Editing a nanobody against a MIP18 family-like protein

Our target is a MIP18 family-like domain-containing protein from Acidimicrobiaceae. Its site combines loops with a helical stretch, offering hydrophobic side chains, a few charges and exposed backbone. The structures here are predictions, and every binding outcome is computed from them rather than measured.

Here is the target: MVEETAKKEILDLAWSALRGVIDPELALDIVALGLIYRMEFVEDRLECDMTLTTLGCPVSESMPIQVQEVLERCCSTEVEVKLVWSPPWGVEMIDPVSAKALGLRR

And here is our starting binder, a nanobody: QVQLQESGGGLVQAGGSLRLSCAASGNTSGINAVGWYRQAPGKERELVASILGSFLTDYADSVKGRFTISRDNAKNTVYLQMNSLKPEDTAVYYCAAINTADLPDSDGYEDAYKYWGQGTQVTVSS

This is the structural model for those sequences.
Amino acid sequence: MVEETAKKEILDLAWSALRGVIDPELALDIVALGLIYRMEFVEDRLECDMTLTTLGCPVSESMPIQVQEVLERCCSTEVEVKLVWSPPWGVEMIDPVSAKALGLRR
Amino acid sequence: QVQLQESGGGLVQAGGSLRLSCAASGNTSGINAVGWYRQAPGKERELVASILGSFLTDYADSVKGRFTISRDNAKNTVYLQMNSLKPEDTAVYYCAAINTADLPDSDGYEDAYKYWGQGTQVTVSS
Repeated sequence: MVEETAKKEILDLAWSALRGVIDPELALDIVALGLIYRMEFVEDRLECDMTLTTLGCPVSESMPIQVQEVLERCCSTEVEVKLVWSPPWGVEMIDPVSAKALGLRR
Repeated sequence: QVQLQESGGGLVQAGGSLRLSCAASGNTSGINAVGWYRQAPGKERELVASILGSFLTDYADSVKGRFTISRDNAKNTVYLQMNSLKPEDTAVYYCAAINTADLPDSDGYEDAYKYWGQGTQVTVSS
């Protein structure tokens, strides 16, 4: 119970910290872009599945490392970041408020 | 401030092609979202194509497969290549732009595009 409350607080902090990670091409944070597919505790390890807006770009190697470092810094816990490609990312993953402001069809 | 200037409109027969250009000038640093809108007489303005960054494109269903948006950052210019034109594509075409970091969090606006060109007429004859 207390342990689960601490995990919820850590998850809230983790989501907030990731809003500081900006996609350099699109100038939106990776949370607003919908690049974080899963973030949860598995036992005492924080697991994060993330994707990227495009394959083979220079940020494909650096962005997961940056996310790993941000999460390790914000959370005193073991962190595992995994780059995933399914489902493929698309404009439909962008935060609804940002998407509406840009006129993107969803 | 950013100024947008459209060019490339005109009269073309159905099945033809046109290429619109949207040249940006002024403080263009950080402009990373550009859209092409069109408005036919008596109709609401609609977004037909957009590009976010240099590659992320989106199209209205009515133009998908016929129109292609592209961007040349060295020239601060966004293009709309319009192929297989139909009479229903007749409209005034406007380019619009914004830096996504400046997206309004206000709920009072229908779209967030801050900068607008004056428009270019496209007329497709049957």

We number each chain sequentially, without an antibody scheme. At the start, the binder's CDR2 meets target E25, L26, T53, T54, W89 and V91, and reaches L104 and R105. CDR3 lies along target L26 to L28, S98, A101 and L102, while framework L47 rests against target G103. All edits are in the binder, and each mutant is made from, and compared with, the best design so far, which we call the parent.

Mutant 1. The predicted effect of S50A+L52I on binding is favorable. In CDR2, position 50 sheds its hydroxyl and a faint contact with target L104, while isoleucine sits against target L26 as leucine did. These contacts don't explain the gain or tell us which edit matters. We carry both forward.

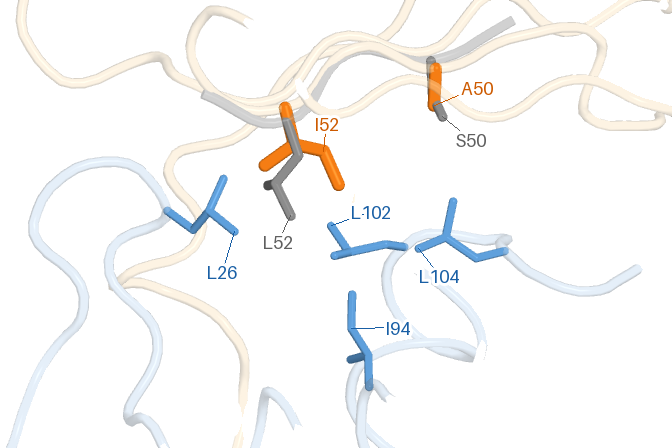
S50A+L52I is shown with old side chains in gray, new ones in orange, and target L26, I94, L102 and L104 in blue. Throughout, dashed lines are the polar contacts of just the one model drawn; the text counts only contacts that most of the models share.

Mutant 2. Here we model A33Y+D111Y, and it appears to impair binding severely. In the parent, A33 in CDR1 just grazes target L102, and D111 in CDR3 grazes target A101. The mutant cannot be placed reliably on the target. Perhaps a tyrosine ring has no room, but we can't say at which position.

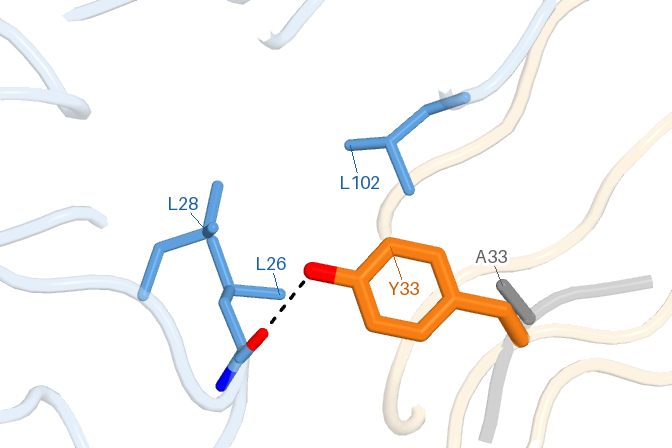
A33Y is shown with target L26, L28 and L102.

Mutant 3. Against the parent, the computed binding outcome for I52M+S54R+L56V is a gain. Position 52 trades target L26 for L104. Where serine hydrogen-bonded to target E25, the long, positive arginine lies against it and forms a salt bridge, keeping the backbone hydrogen bond. The shorter valine holds target L26 and W89 but releases V91, which binder D58 picks up. Binder F55 loses target E25 and L26. We can't divide the credit, and all three edits enter the parent.

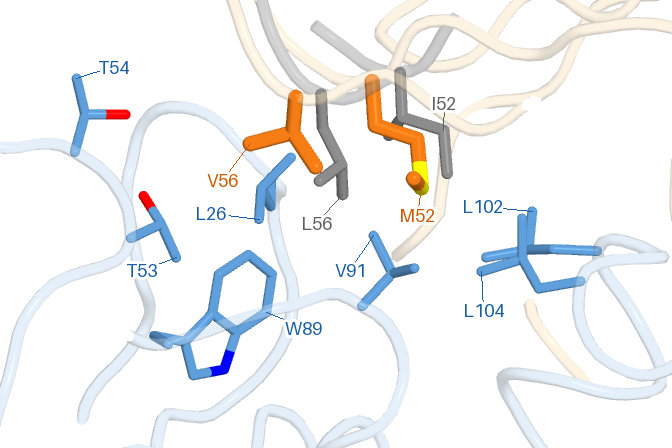
I52M+L56V is shown among target L26, W89, V91, L102 and L104.

Mutant 4. The predicted effect of G53P on binding is strongly detrimental. This CDR2 glycine only brushes target E25 and L26, yet with proline no dependable complex emerges. Proline restricts the backbone and removes its amide hydrogen, so the loop may need a shape that glycine permits.

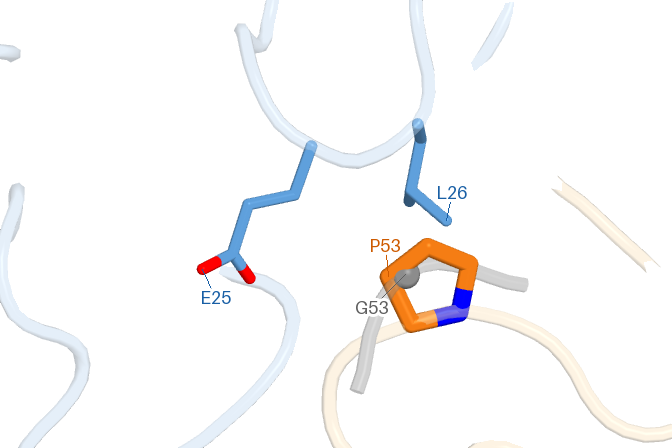
G53P appears beside target E25 and L26.

Mutant 5. We model V56L+P104R, and it appears to weaken binding. Leucine adds target V91 to L26 and W89. In CDR3, proline skimmed target V97, whereas arginine lies against target I22 and L28. The contacts grow, so they offer no ready explanation for the loss.

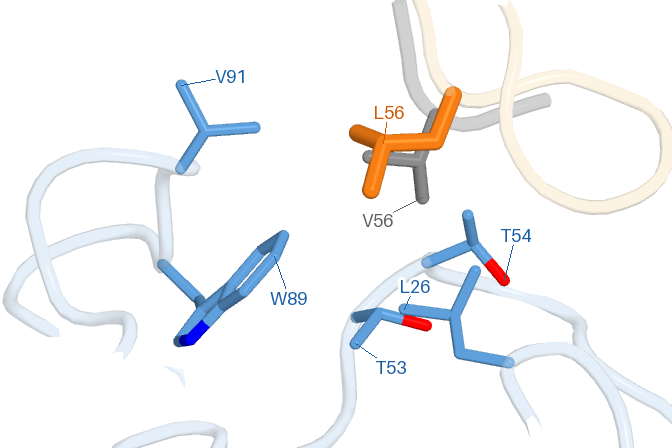
V56L is shown with target L26, W89 and V91.

Mutant 6. Relative to the parent, the computed outcome for R54S+V56L+D105N is a large loss. Serine hydrogen-bonds to target E25 but gives up the salt bridge. Leucine exchanges target W89 for V91, which binder D58 no longer touches. Position 105 in CDR3 stays at the fringe of target V97. The CDR2 changes are plausible causes, though none is isolated here.

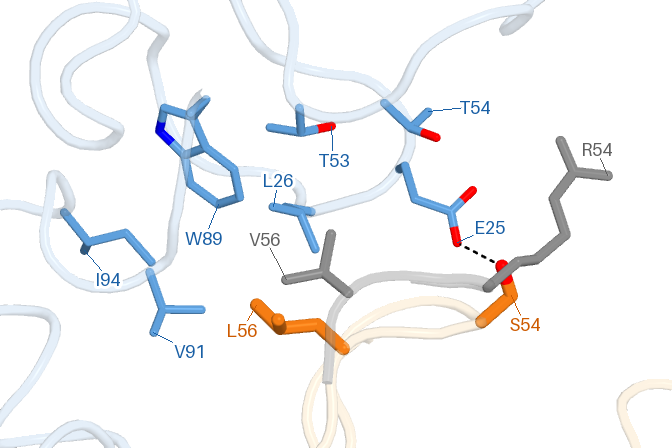
R54S+V56L appears with target E25, L26, W89 and V91.

Mutant 7. The effect of V56I+D58V+P104V on predicted binding is very unfavorable. Isoleucine keeps target L26 and W89. V58 still touches target V91 and L104, but cannot make aspartate's salt bridge to target R106, and binder position 104 loses its light touch on target V97. The missing charge may matter, although the other edits could contribute.

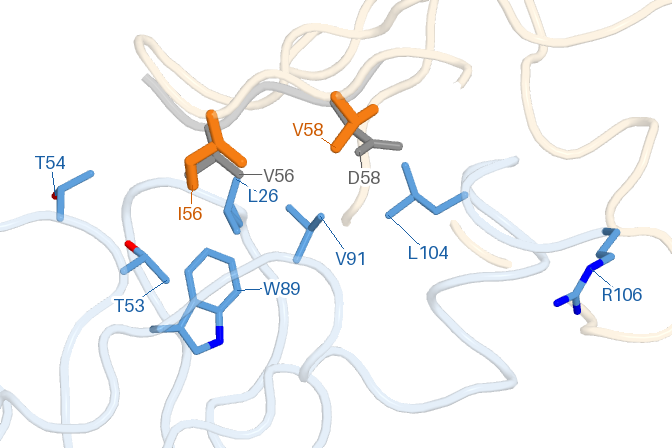
V56I+D58V is shown among target L26, W89, V91, L104 and R106.

Mutant 8. What we model now is V56L alone, and it appears to impair binding. Leucine retains target L26 and W89 and reaches V91 as well. With the edit isolated, we can infer that compact, beta-branched valine fits this hydrophobic patch better, even though it touches less of it.

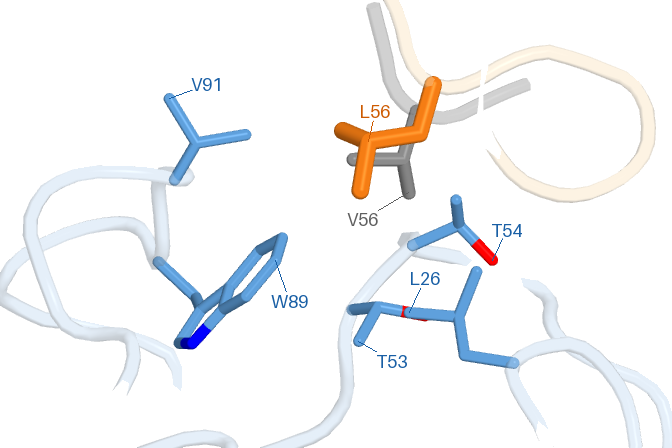
V56L appears with target L26, T53, T54, W89 and V91.

Mutant 9. Compared with the parent, M52L is a predicted gain in binding. Methionine leaned on target L104, and leucine leans on target L102. Binder V56 lets go of target L26, while in CDR3, E110 meets target K100 and D111 gains a backbone-to-backbone hydrogen bond with target A101. The branched, less flexible leucine may help seat the binder against the helix. This becomes our parent.

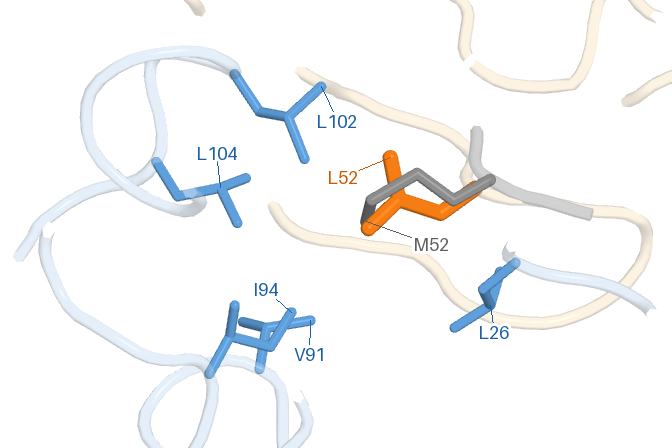
M52L is shown among target L26, V91, I94, L102 and L104.

Mutant 10. The computed effect of V56L+D58N on binding is strongly detrimental. Leucine adds target L26 to W89, asparagine keeps aspartate's contacts with target V91 and L104, and binder F55 leaves target T54. V56L alone cost less in the previous parent, which suggests that neutralizing position 58 adds to the damage.

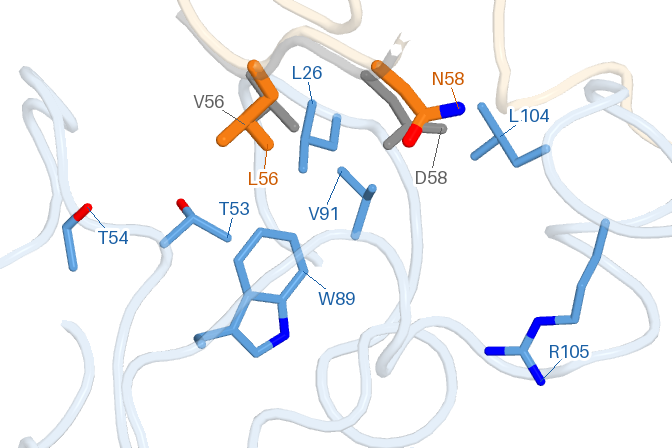
V56L+D58N appears with target L26, T54, W89, V91 and L104.

Mutant 11. We model R54S+Y109Q, and it appears to leave binding about the same. Serine has a backbone hydrogen bond to target E25 in place of the salt bridge, and CDR3 position 109 still only skims target K100 and A101. Binder L47 and F55 lose target L104 and T54, respectively. The salt bridge looks dispensable, unless glutamine compensates. We keep the parent.

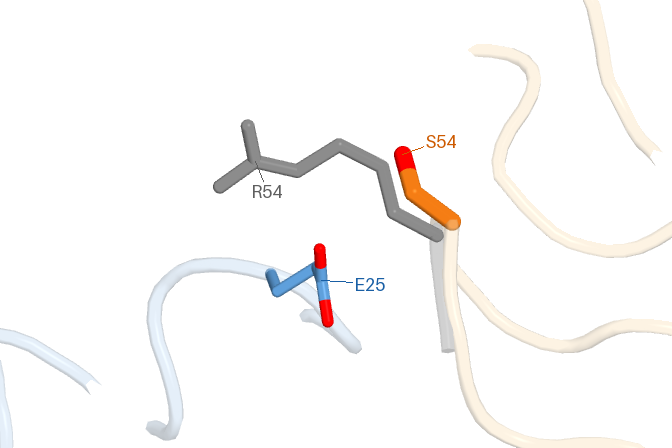
R54S is shown beside target E25.

Mutant 12. Set against the parent, the predicted outcome for D58N+T100I is a heavy loss. In CDR3, threonine's hydrogen bond to the target L26 backbone gives way to isoleucine's nonpolar contacts with target L28, S98, A101 and L102. Asparagine leaves target V91 and bonds to the backbone of target L102 and G103. The whole binder shifts, and its L47 comes away from target G103 and L104. The original polar groups may help hold it in register.

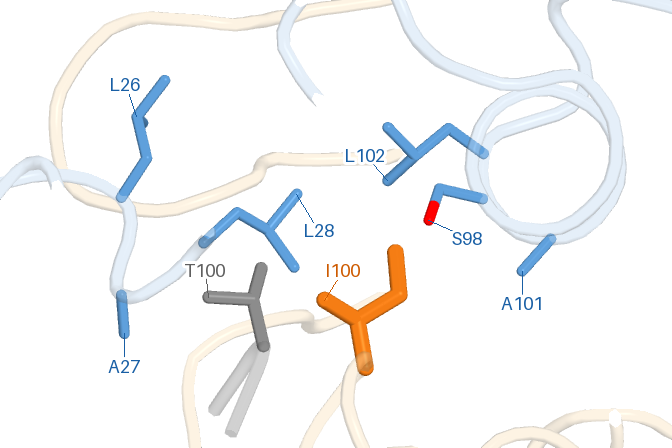
T100I appears among target L26, L28, S98, A101 and L102.

Mutant 13. The predicted effect of V56L on the current parent's binding is detrimental. Leucine adds target V91 to W89, and binder D107 gains a salt bridge to target K100, but binder F55 loses target T54. Valine is preferred in both parents, probably for its shape.

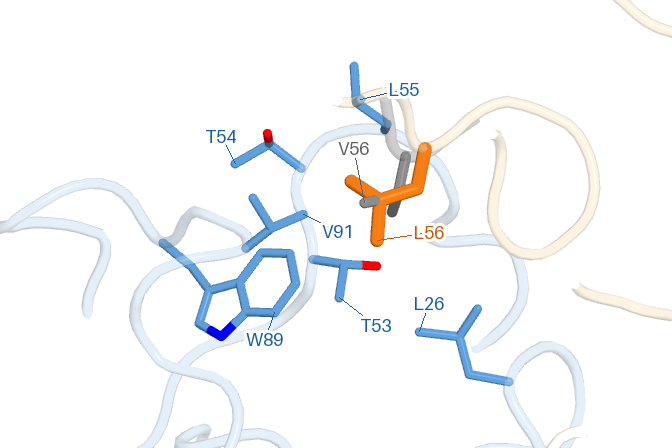
V56L is shown with target L26, T54, W89 and V91.

Mutant 14. Here we model F55W, and binding appears essentially unaffected. Either aromatic ring rests on target T54, so the larger one seems tolerated without adding anything. The parent keeps phenylalanine.

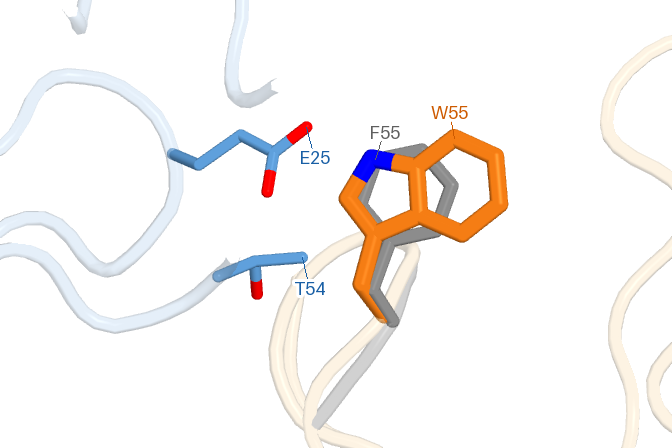
F55W appears beside target E25 and T54.

Mutant 15. With the parent as our reference, the computed outcome for A50S+F55W+D58N is a loss. Positions 50 and 58 keep their contacts, and tryptophan adds target E25. However, binder L47 loses target L104, and binder D111 loses its backbone bond to target A101. Since F55W alone is neutral, suspicion falls on the other edits.

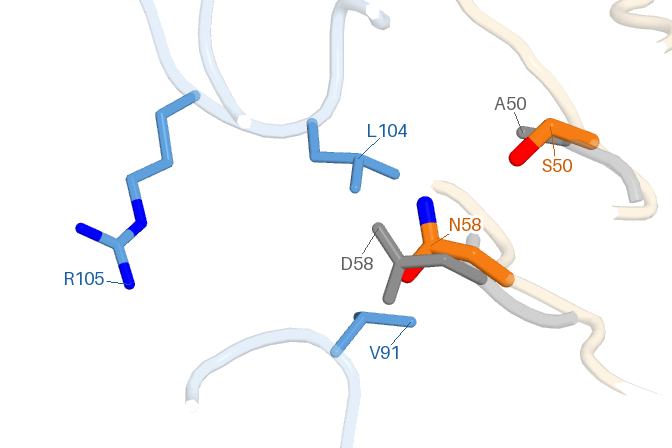
A50S+D58N is shown with target V91, L104 and R105.

Mutant 16. The effect of L103W+E110P on predicted binding is severely detrimental. Tryptophan adds target L28 to L102, while proline gives up glutamate's contact with target K100. Binder T100 and D111 lose their hydrogen bonds to the backbone of target L26 and A101, and binder F55 leaves target T54. Either bulk or rigidity could be distorting CDR3.

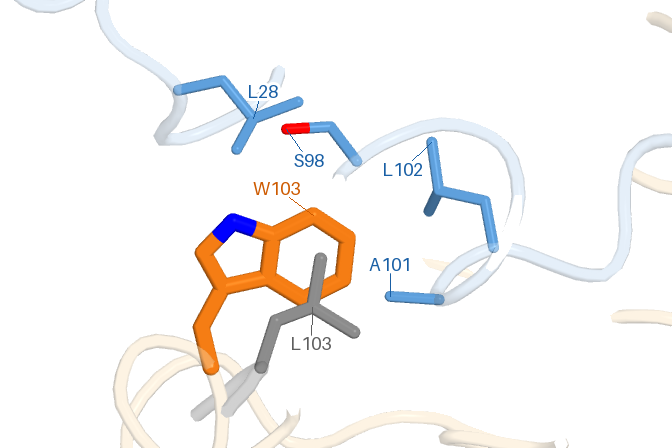
L103W appears among target L28, S98, A101 and L102.

Mutant 17. We model V56L+Y109I+D111T, and it appears to weaken binding. Leucine adds target L26 and T53, but position 109 drifts from the target, and threonine lacks D111's backbone bonds to target K100 and A101. Binder L47, F55 and E110 also lose contacts. A looser CDR3 may contribute, though V56L is costly by itself.

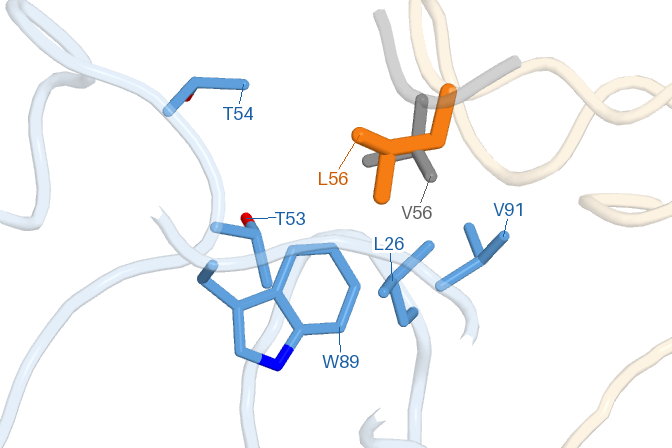
V56L is shown with target L26, T53, T54 and W89.

Mutant 18. Against the parent, the predicted binding outcome for T100Y+Y113L is a large loss. Y100 keeps the hydrogen bond to the target L26 backbone and spreads over target L26, A27 and L102. L113, lacking tyrosine's ring and hydroxyl, loses both close contact with target L102 and the bond to its backbone. Other contacts rearrange, with binder L52 leaving target L102 and binder I98 meeting it. Disturbing that neighborhood is a plausible cause, and either edit could do it.

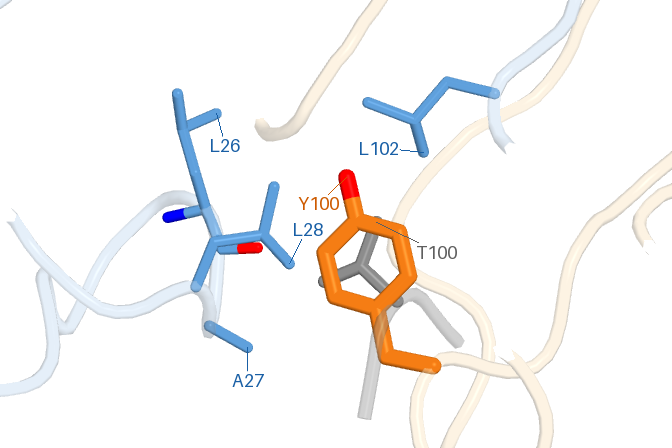
T100Y appears with target L26, A27, L28 and L102.

Our best design is therefore mutant 9. It carries S50A+S54R+L56V, with position 52 back at its original leucine. Its interface is confidently modeled, and it is predicted to bind far better than the start.

Here is its sequence: QVQLQESGGGLVQAGGSLRLSCAASGNTSGINAVGWYRQAPGKERELVAAILGRFVTDYADSVKGRFTISRDNAKNTVYLQMNSLKPEDTAVYYCAAINTADLPDSDGYEDAYKYWGQGTQVTVSS

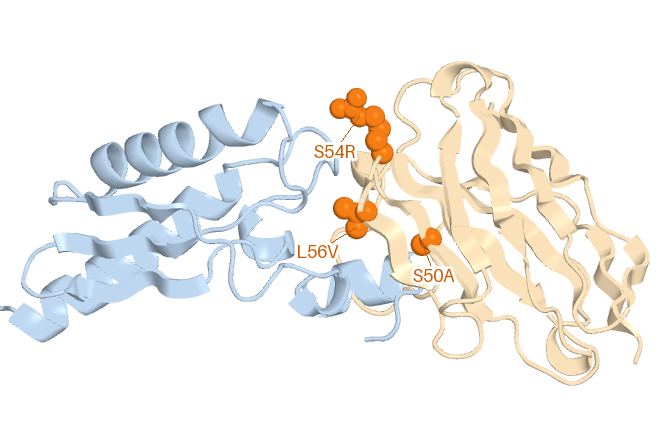
The final complex shows the target in pale blue and the binder in pale orange, with S50A+S54R+L56V as orange spheres.

So what does this target want? In CDR2, the predictions favor well-fitted hydrophobic side chains: leucine over methionine at 52, against target L102, and valine over leucine at 56, against target W89. Either phenylalanine or tryptophan serves at 55, on target T54. They also favor keeping D58 beside target V91 and L104, although it is only ever replaced alongside other edits. Binder A50, and R54 paired with target E25, belong to the best design, but their individual value is unproven.

In CDR3, the predictions favor preserving hydrogen bonds to the target's backbone: a small polar T100 to target L26, the D111 and A112 backbone to the target helix at K100 and A101, and an aromatic Y113 to target L102. Binder L103 and framework L47 add hydrophobic contact nearby.

They argue against proline at binder position 53 and leucine at 56 and, less directly, against tyrosines at 33 and 111, an uncharged residue at 58, and bulky or rigid replacements where CDR3 meets the target. Extra contact alone is a poor guide to predicted binding here.